An antibody Fv against a polymerase beta-like protein from the Microgenomates group

The surface covered by the binder ran along a helix of the target, across a neighboring strand and onto nearby loops, mixing hydrophobic side chains with charged ones. The target was a polymerase beta-like region protein from the Microgenomates group, possibly a single domain of it. Binding was never measured, and every structure and outcome here came from prediction.

Target sequence: MTDPVAISKKFINELTTAGIPVTKVYLYGSYAKGNAKSYSDIDICIISPNLGKDLVDEMVKLRQISRRVDDRIEALPFGIDDIDNPYDPLAAEIRRFGTQINFSH

Starting Fv: VH: QVQLQQPGAEVVKPGASVRLSCKASGYFFRTAIINWVKQRPGQGLEWIGNIITFKGITNHNEKFKSKATLTADTSSSTAYMQLSSLTSDDSAVYYCARRNLARWALLYWGQGTTLTVSS VL: DVQMTQSPASLSVSVGETVTITCRASENIDKELAWYQQKQGKSPQLLVYAASKLAAGVPSRFSGSGSGTQYSLKINSLQSEDFGSYYCQHVSLRPSTFGSGTKLEIK

The predicted pose of the binder on its target:
Amino acid sequence: MTDPVAISKKFINELTTAGIPVTKVYLYGSYAKGNAKSYSDIDICIISPNLGKDLVDEMVKLRQISRRVDDRIEALPFGIDDIDNPYDPLAAEIRRFGTQINFSH
Amino acid sequence: QVQLQQPGAEVVKPGASVRLSCKASGYFFRTAIINWVKQRPGQGLEWIGNIITFKGITNHNEKFKSKATLTADTSSSTAYMQLSSLTSDDSAVYYCARRNLARWALLYWGQGTTLTVSS
Amino acid sequence: DVQMTQSPASLSVSVGETVTITCRASENIDKELAWYQQKQGKSPQLLVYAASKLAAGVPSRFSGSGSGTQYSLKINSLQSEDFGSYYCQHVSLRPSTFGSGTKLEIK
């Protein structure tokens, strides 16, 4: 049985150890909506002041960390303000259906 | 099941442009990264580029940057590749492929479109 | 850009033999490497991802290994359905590069 919250917390710990400050984390996609299958990606939005500048480079960097945790993690790098962008359909989906992950700073 | 549907063949004249389509079935298109791959007859696979569909961000093999334009229409779950200024060197099979469960690796492949550039 | 050097270009082998195909990257790619099989007239099929993980439904006679710049695909006890072409790929958002391929033919 997949526990996406536990996986997310492990990923947050790895990000912090790697020197990436984490402000907020959302679980989104099929695991947040409750219709995930065992083969589904675990979609995790990472909000950080050090992210939101170059999507491609940041996705590559986050992949290098997430593969140590779970290969199914698909990490989305957001800067501090990206979650509140009213014109970004993905940000809107995360605000509507996402589950915020509680963690210790 | 994820499927990528491509037309089987296209025949075009030199100097023209063509737009090849790749229609995904399945609900994950807006989070997909769609890749395009060229294979000339009897030759190997060449990566053309990809598109991150939810942002419309594209990455190209430098060889194809002026040749290929990649777009996506999330409302129809279709990715497109436009090839411009066609020559006989553009005659090839063109595949679309997407990454998902095998993360970064190309798990799902279309059947390919055979493009023939002929007078 | 990462360049992938794949060898050999072709092999003539018999059913039951063991085959090793190699792929060398021009720089460390940290196991971001996939292997594909392509039968004549068909689309490529994923065999191995992350250098050593088998895709679903791939027989255990296939195995991938390697790290850094050096990677291998091994096929133990070759079956008649294994003939075709094999490609490695450095998997990346930008750029992504295929090896030149290995054609595996019946001797």
């Amino acid at each position: 049985m997949t526990d996406p919250v536990a996986i997310s917390k492990k990923f947050i710990n790895e990000l912090t150890t790697a020197g990436i400050p984490v402000t907020k984390v959302y679980l989104y996609g099929s695991y947040a909506k409750g219709n995930a299958k065992s083969y589904s990606d675990i979609d995790i939005c990472i909000i950080s002041p050090n992210l939101g500048k170059d999507l491609v480079d940041e996705m590559v960097k986050l992949r290098q960390i997430s593969r140590r945790v779970d290969d199914r993690i698909e990490a989305l790098p957001f800067g501090i303000d990206d979650i509140d962008n009213p014109y970004d359909p993905l940000a809107a989906e995360i605000r509507r259906f996402g589950t915020q992950i509680n963690f210790s700073h | 099941q994820v499927q990528l549907q491509q037309p089987g063949a296209e025949v075009v004249k030199p100097g023209a442009s063509v737009r090849l389509s790749c229609k995904a079935s399945g609900y994950f298109f807006r989070t997909a990264i769609i890749n395009w791959v060229k294979q000339r007859p009897g030759q190997g696979l060449e990566w053309i580029g990809n598109i991150i569909t939810f942002k419309g961000i594209t990455n190209h093999n430098e060889k194809f940057k002026s040749k290929a334009t990649l777009t996506a229409d999330t409302s129809s779950s279709t990715a497109y590749m436009q090839l411009s200024s066609l020559t006989s060197d553009d005659s090839a099979v063109y595949y679309c492929a997407r990454r998902n469960l095998a993360r970064w690796a190309l798990l799902y492949w279309g059947q390919g479109t055979t493009l023939t550039v002929s007078s | 850009d990462v360049q992938m050097t794949q060898s050999p270009a072709s092999l003539s082998v018999s059913v039951g033999e063991t085959v090793t195909i190699t792929c060398r990257a021009s720089e460390n790619i940290d196991k971001e490497l996939a292997w594909y099989q392509q039968k004549q007239g068909k689309s490529p099929q994923l065999l191995v991802y992350a250098a050593s993980k088998l895709a679903a439904g791939v027989p255990s006679r296939f195995s991938g290994s390697g790290s850094g710049t050096q990677y291998s695909l091994k096929i133990n006890s070759l079956q008649s359905e294994d003939f075709g072409s094999y490609y490695c790929q450095h998997v990346s958002l930008r750029p992504s590069t295929f090896g030149s391929g290995t054609k595996l033919e019946i001797k």

Numbering is sequential along each chain. Binder residues are marked VH or VL, and unmarked residues belong to the target. A script made each mutant from the best design so far, the incumbent.

Mutant 1. The mutation was VH tryptophan 104 to phenylalanine, in CDR-H3, where the indole had rested against helix residues Met59 and Arg63. Applied to the incumbent, it was predicted to disfavor binding. Phenylalanine kept Arg63 but lost Met59, suggesting that the smaller ring covered too little of the helix.

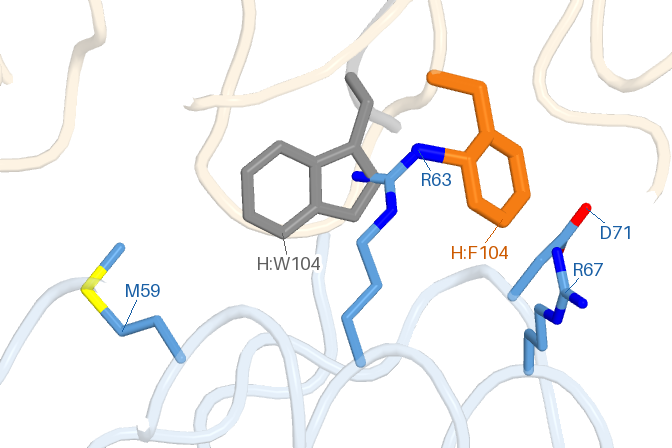
VH tryptophan 104 to phenylalanine near Met59 and Arg63, with the old side chain gray, the new one orange and target residues blue. These views use one predicted model apiece and draw its polar contacts as dashes; the discussion ignores those that don't recur across predictions.

Mutant 2. VH lysine 55 to serine was combined with VH arginine 103 to glutamate. The lysine, in CDR-H2, had lain against Leu55 and formed a salt bridge with Asp88; the arginine had only grazed Arg63 and Asp71. The computed outcome was negative for binding. Serine gave up the salt bridge and scarcely reached Leu55. Glutamate paired with Arg63, but sat near the like charge of Asp71, and VL Glu32 lost its own bridge to Arg63. The new ion pair may merely have displaced an old one.

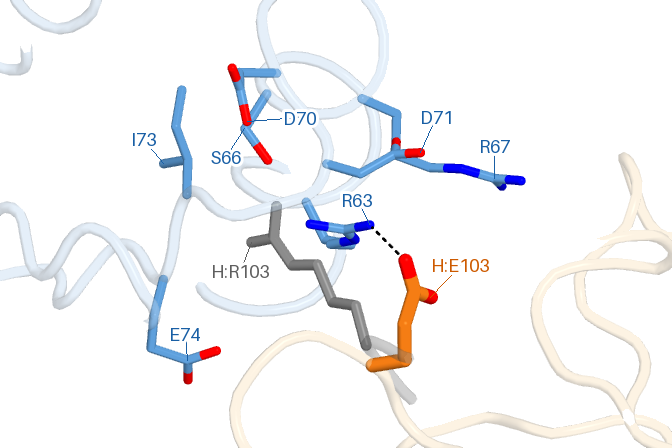
VH arginine 103 to glutamate, with Arg63, Arg67 and Asp71.

Mutant 3. The mutations were VH isoleucine 52 to valine, VH leucine 101 to tyrosine and VL arginine 94 to tyrosine. The isoleucine had contacted Leu55, the leucine had brushed Asp41, and the arginine, in CDR-L3, had bridged Asp54 and Asp57 while covering Val56. In the model, this mutant seemed to bind less strongly than the incumbent. VH Tyr101 reached Met59 and Glu74, but VH Val52 drew away from Leu55, and VL Tyr94 retained only Val56. The added aromatic contact probably could not repay the lost packing and charge pairing.

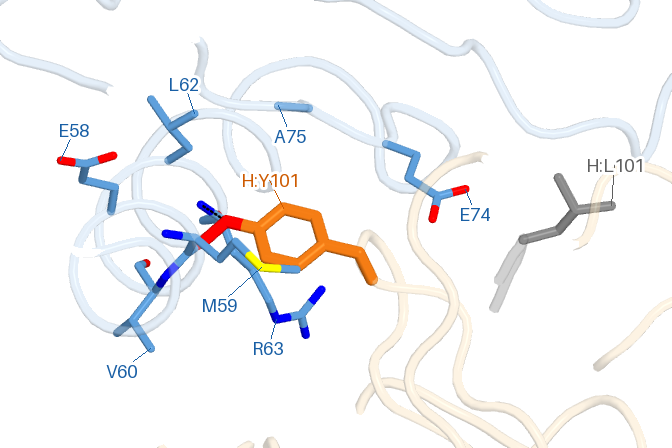
VH leucine 101 to tyrosine near Met59 and Glu74, with the old binder laid onto the new pose.

Mutant 4. VH phenylalanine 54 to lysine accompanied VH leucine 101 to alanine and VL lysine 53 to tyrosine. The original residues had, respectively, nestled against Leu76 and Leu90, skimmed Asp41 and paired with Asp71. Against the target, these mutations made for a far worse predicted binder. No reliable pose emerged, so new contacts could not be read. Putting a charge among leucines and removing a salt bridge were both plausible causes.

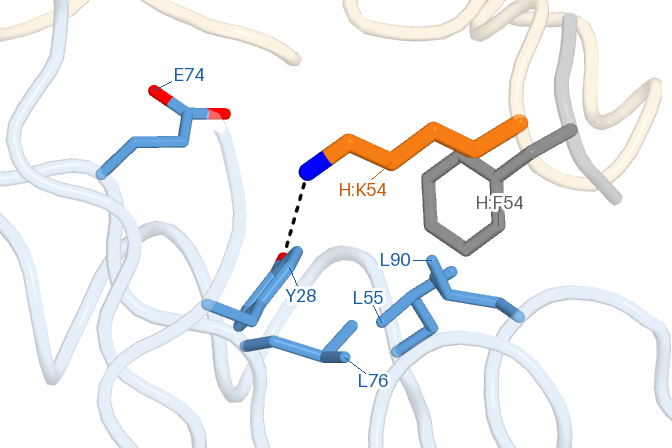
VH phenylalanine 54 to lysine, with Leu55, Leu76 and Leu90.

Mutant 5. The mutations were VH threonine 31 to serine, VH alanine 102 to glycine and VL proline 95 to asparagine, at positions that had made no persistent target contact. Predicted binding improved, and this mutant became the incumbent. Only the glycine approached the target, lightly touching Asp41 and the stretch from Asp71 to Glu74. Elsewhere, VH Phe28 settled against Leu90 and Glu93, while VH Arg103 neared the like-charged Arg72. Greater loop freedom may have let the binder reseat itself, although no single mutation could be credited.

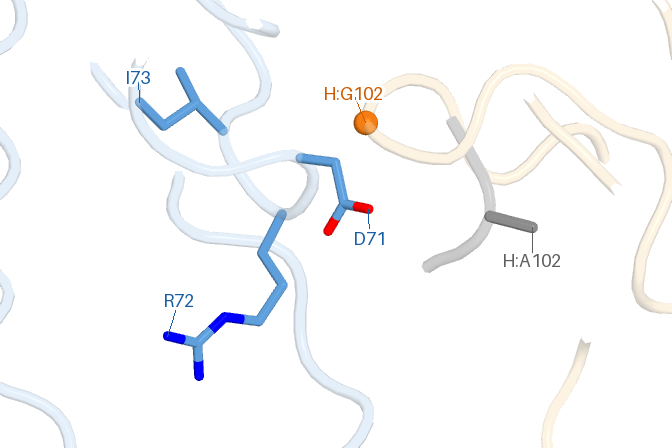
VH alanine 102 to glycine beside Asp71, Arg72 and Ile73, with the old binder laid onto the new pose.

Mutant 6. VH isoleucine 52 to tryptophan was paired with VL arginine 94 to lysine. The isoleucine had touched Leu55, and the arginine Asp54, Val56 and Asp57. In the prediction, the pair strongly disfavored binding. Tryptophan extended to Leu76, but VH Phe28 lost Leu90 and Glu93, and VH Arg30 lost Pro89. Lysine still bridged Asp57 but not Asp54. The bulky indole may have shifted VH, and a compact amine may have been unable to span the aspartates as a guanidinium group had.

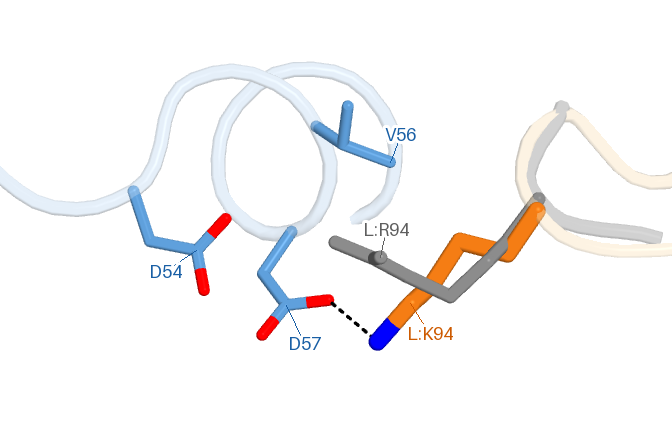
VL arginine 94 to lysine, with Asp54, Val56 and Asp57.

Mutant 7. Both mutations lay in CDR-H3: VH arginine 99 to tyrosine and VH glycine 102 to tryptophan. The arginine had no lasting target contact, whereas the glycine skirted Asp41 and Asp71 through Glu74. Computed against the incumbent, the outcome was sharply negative for binding. The complex could not be modelled with confidence. An indole may not have fitted where the backbone ran beside the target, though the tyrosine could also have disturbed the loop.

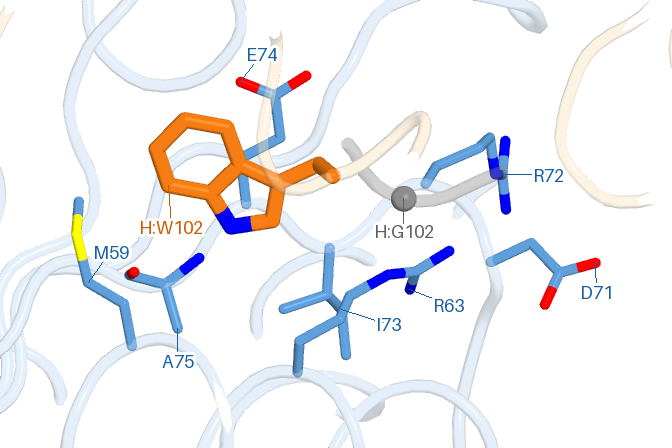
VH glycine 102 to tryptophan, with Met59, Arg63 and Asp71 through Ala75.

Mutant 8. VH isoleucine 52 to methionine was combined with VH phenylalanine 54 to glutamine. Both old residues had contacted Leu55, and the ring had also covered Leu76 and Leu90. The mutant appeared, by prediction, to bind less strongly than the incumbent. Methionine held Leu55 and added Met59, but glutamine retained only Leu90, and VH Phe28 lost Glu93. A polar amide was probably a poor substitute for an aromatic ring in this leucine cluster.

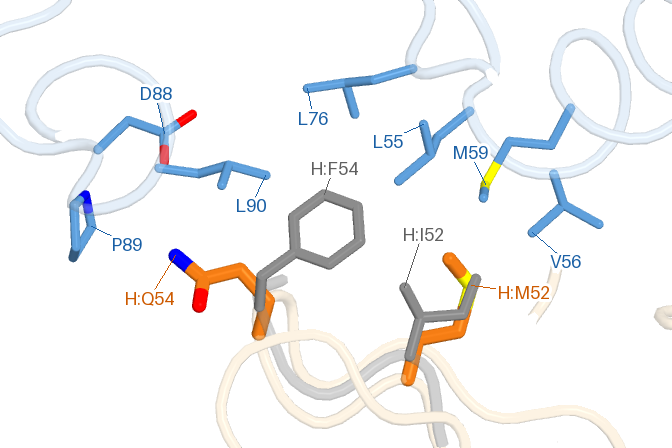
VH phenylalanine 54 to glutamine and isoleucine 52 to methionine, with Leu55, Met59, Leu76 and Leu90.

Mutant 9. The mutations were VH phenylalanine 28 to tyrosine, in CDR-H1, and VH asparagine 59 to methionine, in CDR-H2. The phenylalanine had leaned on Leu90 and Glu93, and the asparagine had just reached Val56. They made for an essentially unchanged predicted binder, and the incumbent stayed. Tyrosine moved to Gly29, methionine engaged Val56, and CDR-H3 gained hydrogen bonds to Asp41 and Glu74, while VL Leu93 lost Met59. Gains and losses apparently balanced.

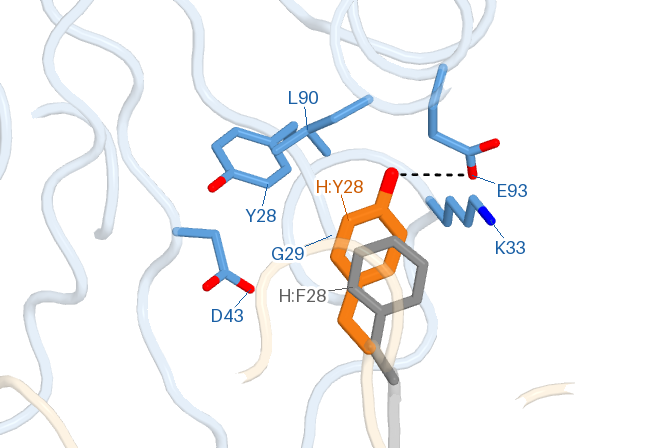
VH phenylalanine 28 to tyrosine, with Gly29, Leu90 and Glu93.

Mutant 10. VH glycine 102 to leucine joined VH tryptophan 104 to phenylalanine and VL leucine 93 to tyrosine. The glycine had bordered Asp71 through Glu74, the tryptophan had lain on Arg63, and the leucine had covered Val56, Met59 and Val60. Predicted binding deteriorated greatly, and no dependable pose was found. The phenylalanine had already been unfavorable alone, and the two enlarged side chains may have added crowding along the helix and strand.

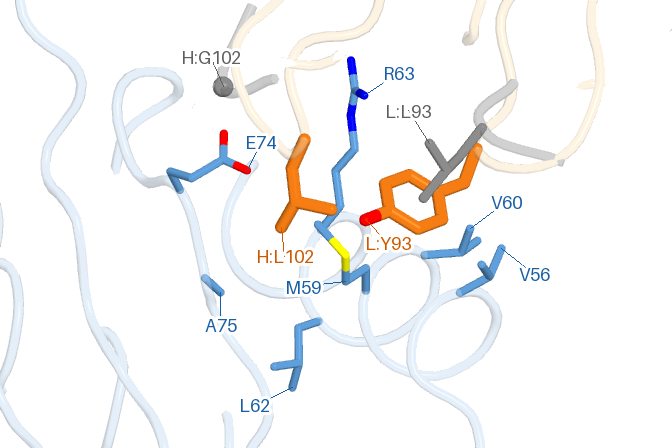
VH glycine 102 to leucine and VL leucine 93 to tyrosine near Val56, Met59 and Glu74, with the mutant laid onto the earlier design's pose.

Mutant 11. The mutations were VH phenylalanine 28 to isoleucine and VH glycine 102 to arginine. The ring had contacted Leu90 and Glu93, and the glycine had lightly met Asp41 and the strand around Ile73. Applied to the incumbent, they were predicted to disfavor binding heavily. Arginine reached Asp41 and Glu74 and formed a salt bridge with Asp43, but isoleucine made no stable contact, and VH Leu101 lost Glu74. Even a complementary charge at VH 102 may have pushed the loop out of place.

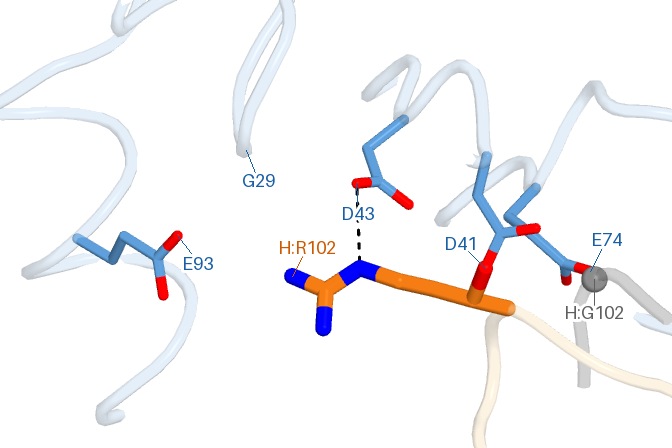
VH glycine 102 to arginine near Asp41, Asp43 and Glu74, with the old binder laid onto the new pose.

Mutant 12. CDR-H3 received VH asparagine 100 to glycine, leucine 101 to isoleucine and arginine 103 to lysine. The asparagine had grazed Asp41 and the leucine had rested on Glu74. The arginine had contacted Asp71 and Arg72, with a main-chain hydrogen bond to the former. The computed outcome was negative for binding. Glycine still grazed Asp41, isoleucine shifted toward it, and lysine only brushed Asp71 and Glu74. The loop seemed to have loosened, but the responsible mutation was not isolated.

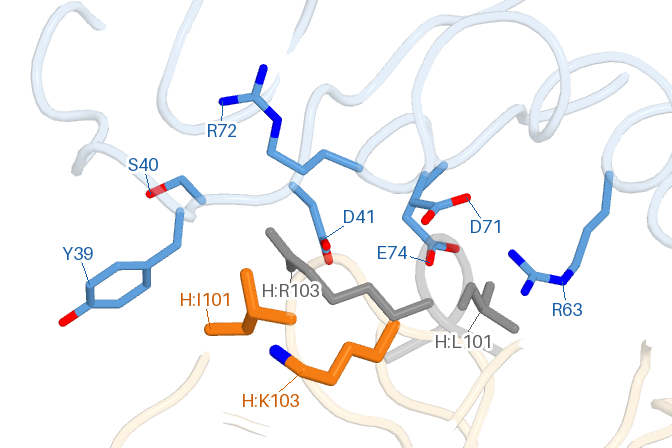
VH arginine 103 to lysine and leucine 101 to isoleucine, with Asp41, Asp71, Arg72 and Glu74.

Mutant 13. The sole mutation was VH arginine 103 to aspartate, replacing a residue hydrogen-bonded through its backbone to Asp71 and lying near the positive Arg72. This mutant was predicted to bind less strongly than the incumbent. Aspartate paired with Arg63, and VH Arg99 with Asp41, but the Asp71 bond vanished and CDR-H1 lost contacts with Pro89, Leu90 and Glu93. As with glutamate earlier, an acid here seemed to gain Arg63 at the expense of other interactions.

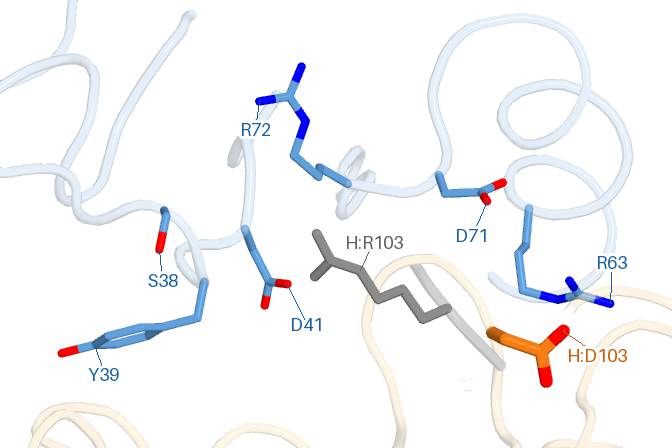
VH arginine 103 to aspartate, with Asp41, Arg63, Asp71 and Arg72.

Mutant 14. The sole mutation was VH lysine 55 to arginine, where the lysine had lain along Leu55 and paired with Asp88. Against the target, it made for a better predicted binder, which became the incumbent. Arginine kept the same partners, so the contacts alone did not explain the gain. Its broad guanidinium group may have met the carboxylate with better geometry.

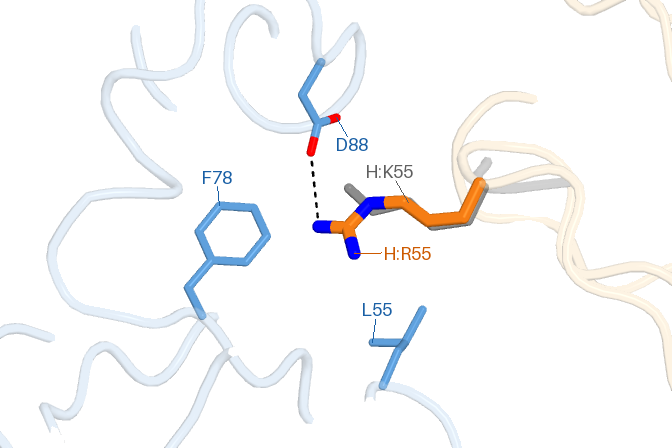
VH lysine 55 to arginine, with Leu55, Phe78 and Asp88.

Mutant 15. VH arginine 30 to asparagine was combined with VH arginine 103 to lysine. The first arginine had touched Pro89 and bridged Glu93; the second had lain against Asp71, near Arg72. Modelled binding improved, and both mutations were carried forward. Asparagine kept Pro89 without the salt bridge, and lysine only skimmed Arg63 and Glu74. Relief of repulsion from Arg72 may have helped, but the same lysine had appeared in the unfavorable mutant 12, so its own contribution remained uncertain.

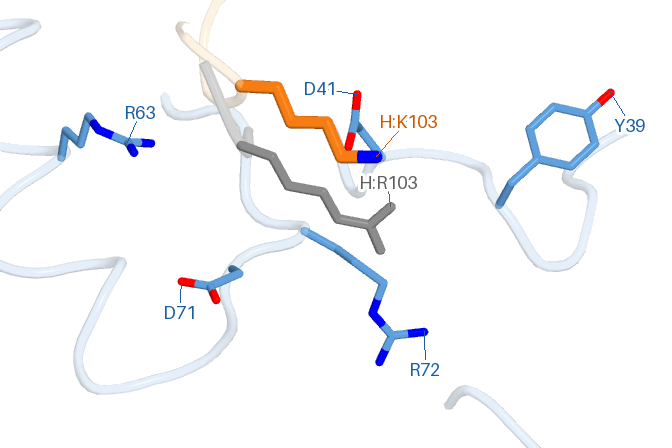
VH arginine 103 to lysine, with Arg63, Asp71 and Arg72.

Mutant 16. The sole mutation was VH arginine 99 to alanine, at a CDR-H3 position without a regular target contact. It was predicted to be roughly binding-neutral, and the incumbent was retained. Alanine likewise made no steady contact, suggesting that this side chain contributed little to the interface.

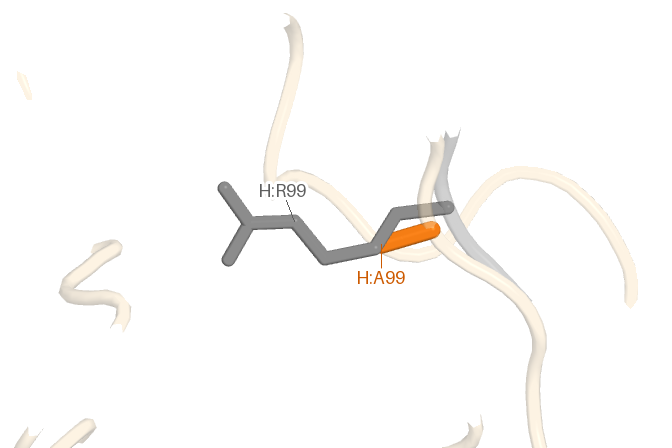
VH arginine 99 to alanine, with no target residue close enough to be drawn.

Mutant 17. The mutations were VH asparagine 100 to glycine, VH tryptophan 104 to phenylalanine and VL lysine 53 to asparagine. The old residues had, respectively, brushed Asp41, covered Val60 and Arg63, and formed a salt bridge with Asp71. Computed against the incumbent, the outcome was negative for binding. Glycine made only glancing contacts, phenylalanine lost Val60, and VL Asn53 offered Asp71 a hydrogen bond in place of an ion pair. Reduced helix coverage, as in mutant 1, probably contributed.

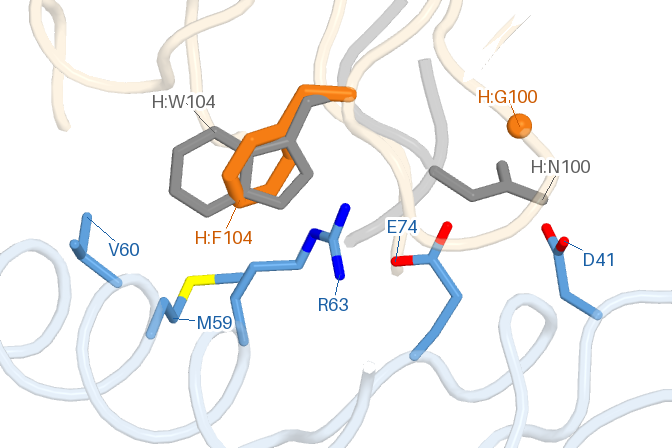
VH tryptophan 104 to phenylalanine and asparagine 100 to glycine, with Asp41, Val60, Arg63 and Glu74.

The best design overall was mutant 15, predicted to bind far better than the starting Fv, with a confidently modelled interface. It had acquired VH Asn30, Ser31, Arg55, Gly102 and Lys103, and VL Asn95.

Final Fv: VH: QVQLQQPGAEVVKPGASVRLSCKASGYFFNSAIINWVKQRPGQGLEWIGNIITFRGITNHNEKFKSKATLTADTSSSTAYMQLSSLTSDDSAVYYCARRNLGKWALLYWGQGTTLTVSS VL: DVQMTQSPASLSVSVGETVTITCRASENIDKELAWYQQKQGKSPQLLVYAASKLAAGVPSRFSGSGSGTQYSLKINSLQSEDFGSYYCQHVSLRNSTFGSGTKLEIK

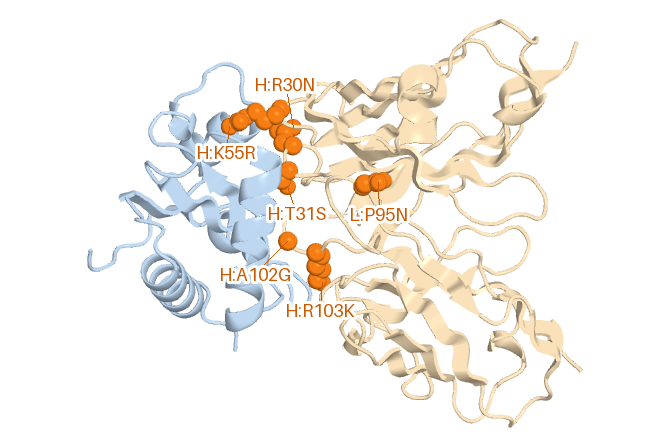
The final complex, with the target pale blue, the binder pale orange and side chains that differ from the start as orange spheres.

For this target, the predictions favored a hydrophobic center bordered by matched charges. VH Phe54 covered Leu55, Leu76, Pro89 and Leu90, supported at Leu55 by VH Ile52 and Ile57. VL Leu93 and VH Trp104 covered the helix from Val56 to Arg63. Around them, the favored partners were arginine at VH 55 for Asp88, arginine at VL 94 for Asp54 and Asp57, lysine at VL 53 for Asp71, and acids at VL 30 and 32 for the basic patch of Arg63 and Arg67. Glycine suited VH 102, where the final backbone hydrogen-bonded to Arg63.

The predictions argued against a smaller ring at VH 104 and an acid at VH 103. On evidence from combined mutations only, they also disfavored large side chains at VH 102, polar ones at VH 54, and replacement of VH Ile52 or VL Arg94. A new salt bridge was not enough when established contacts were lost along with it.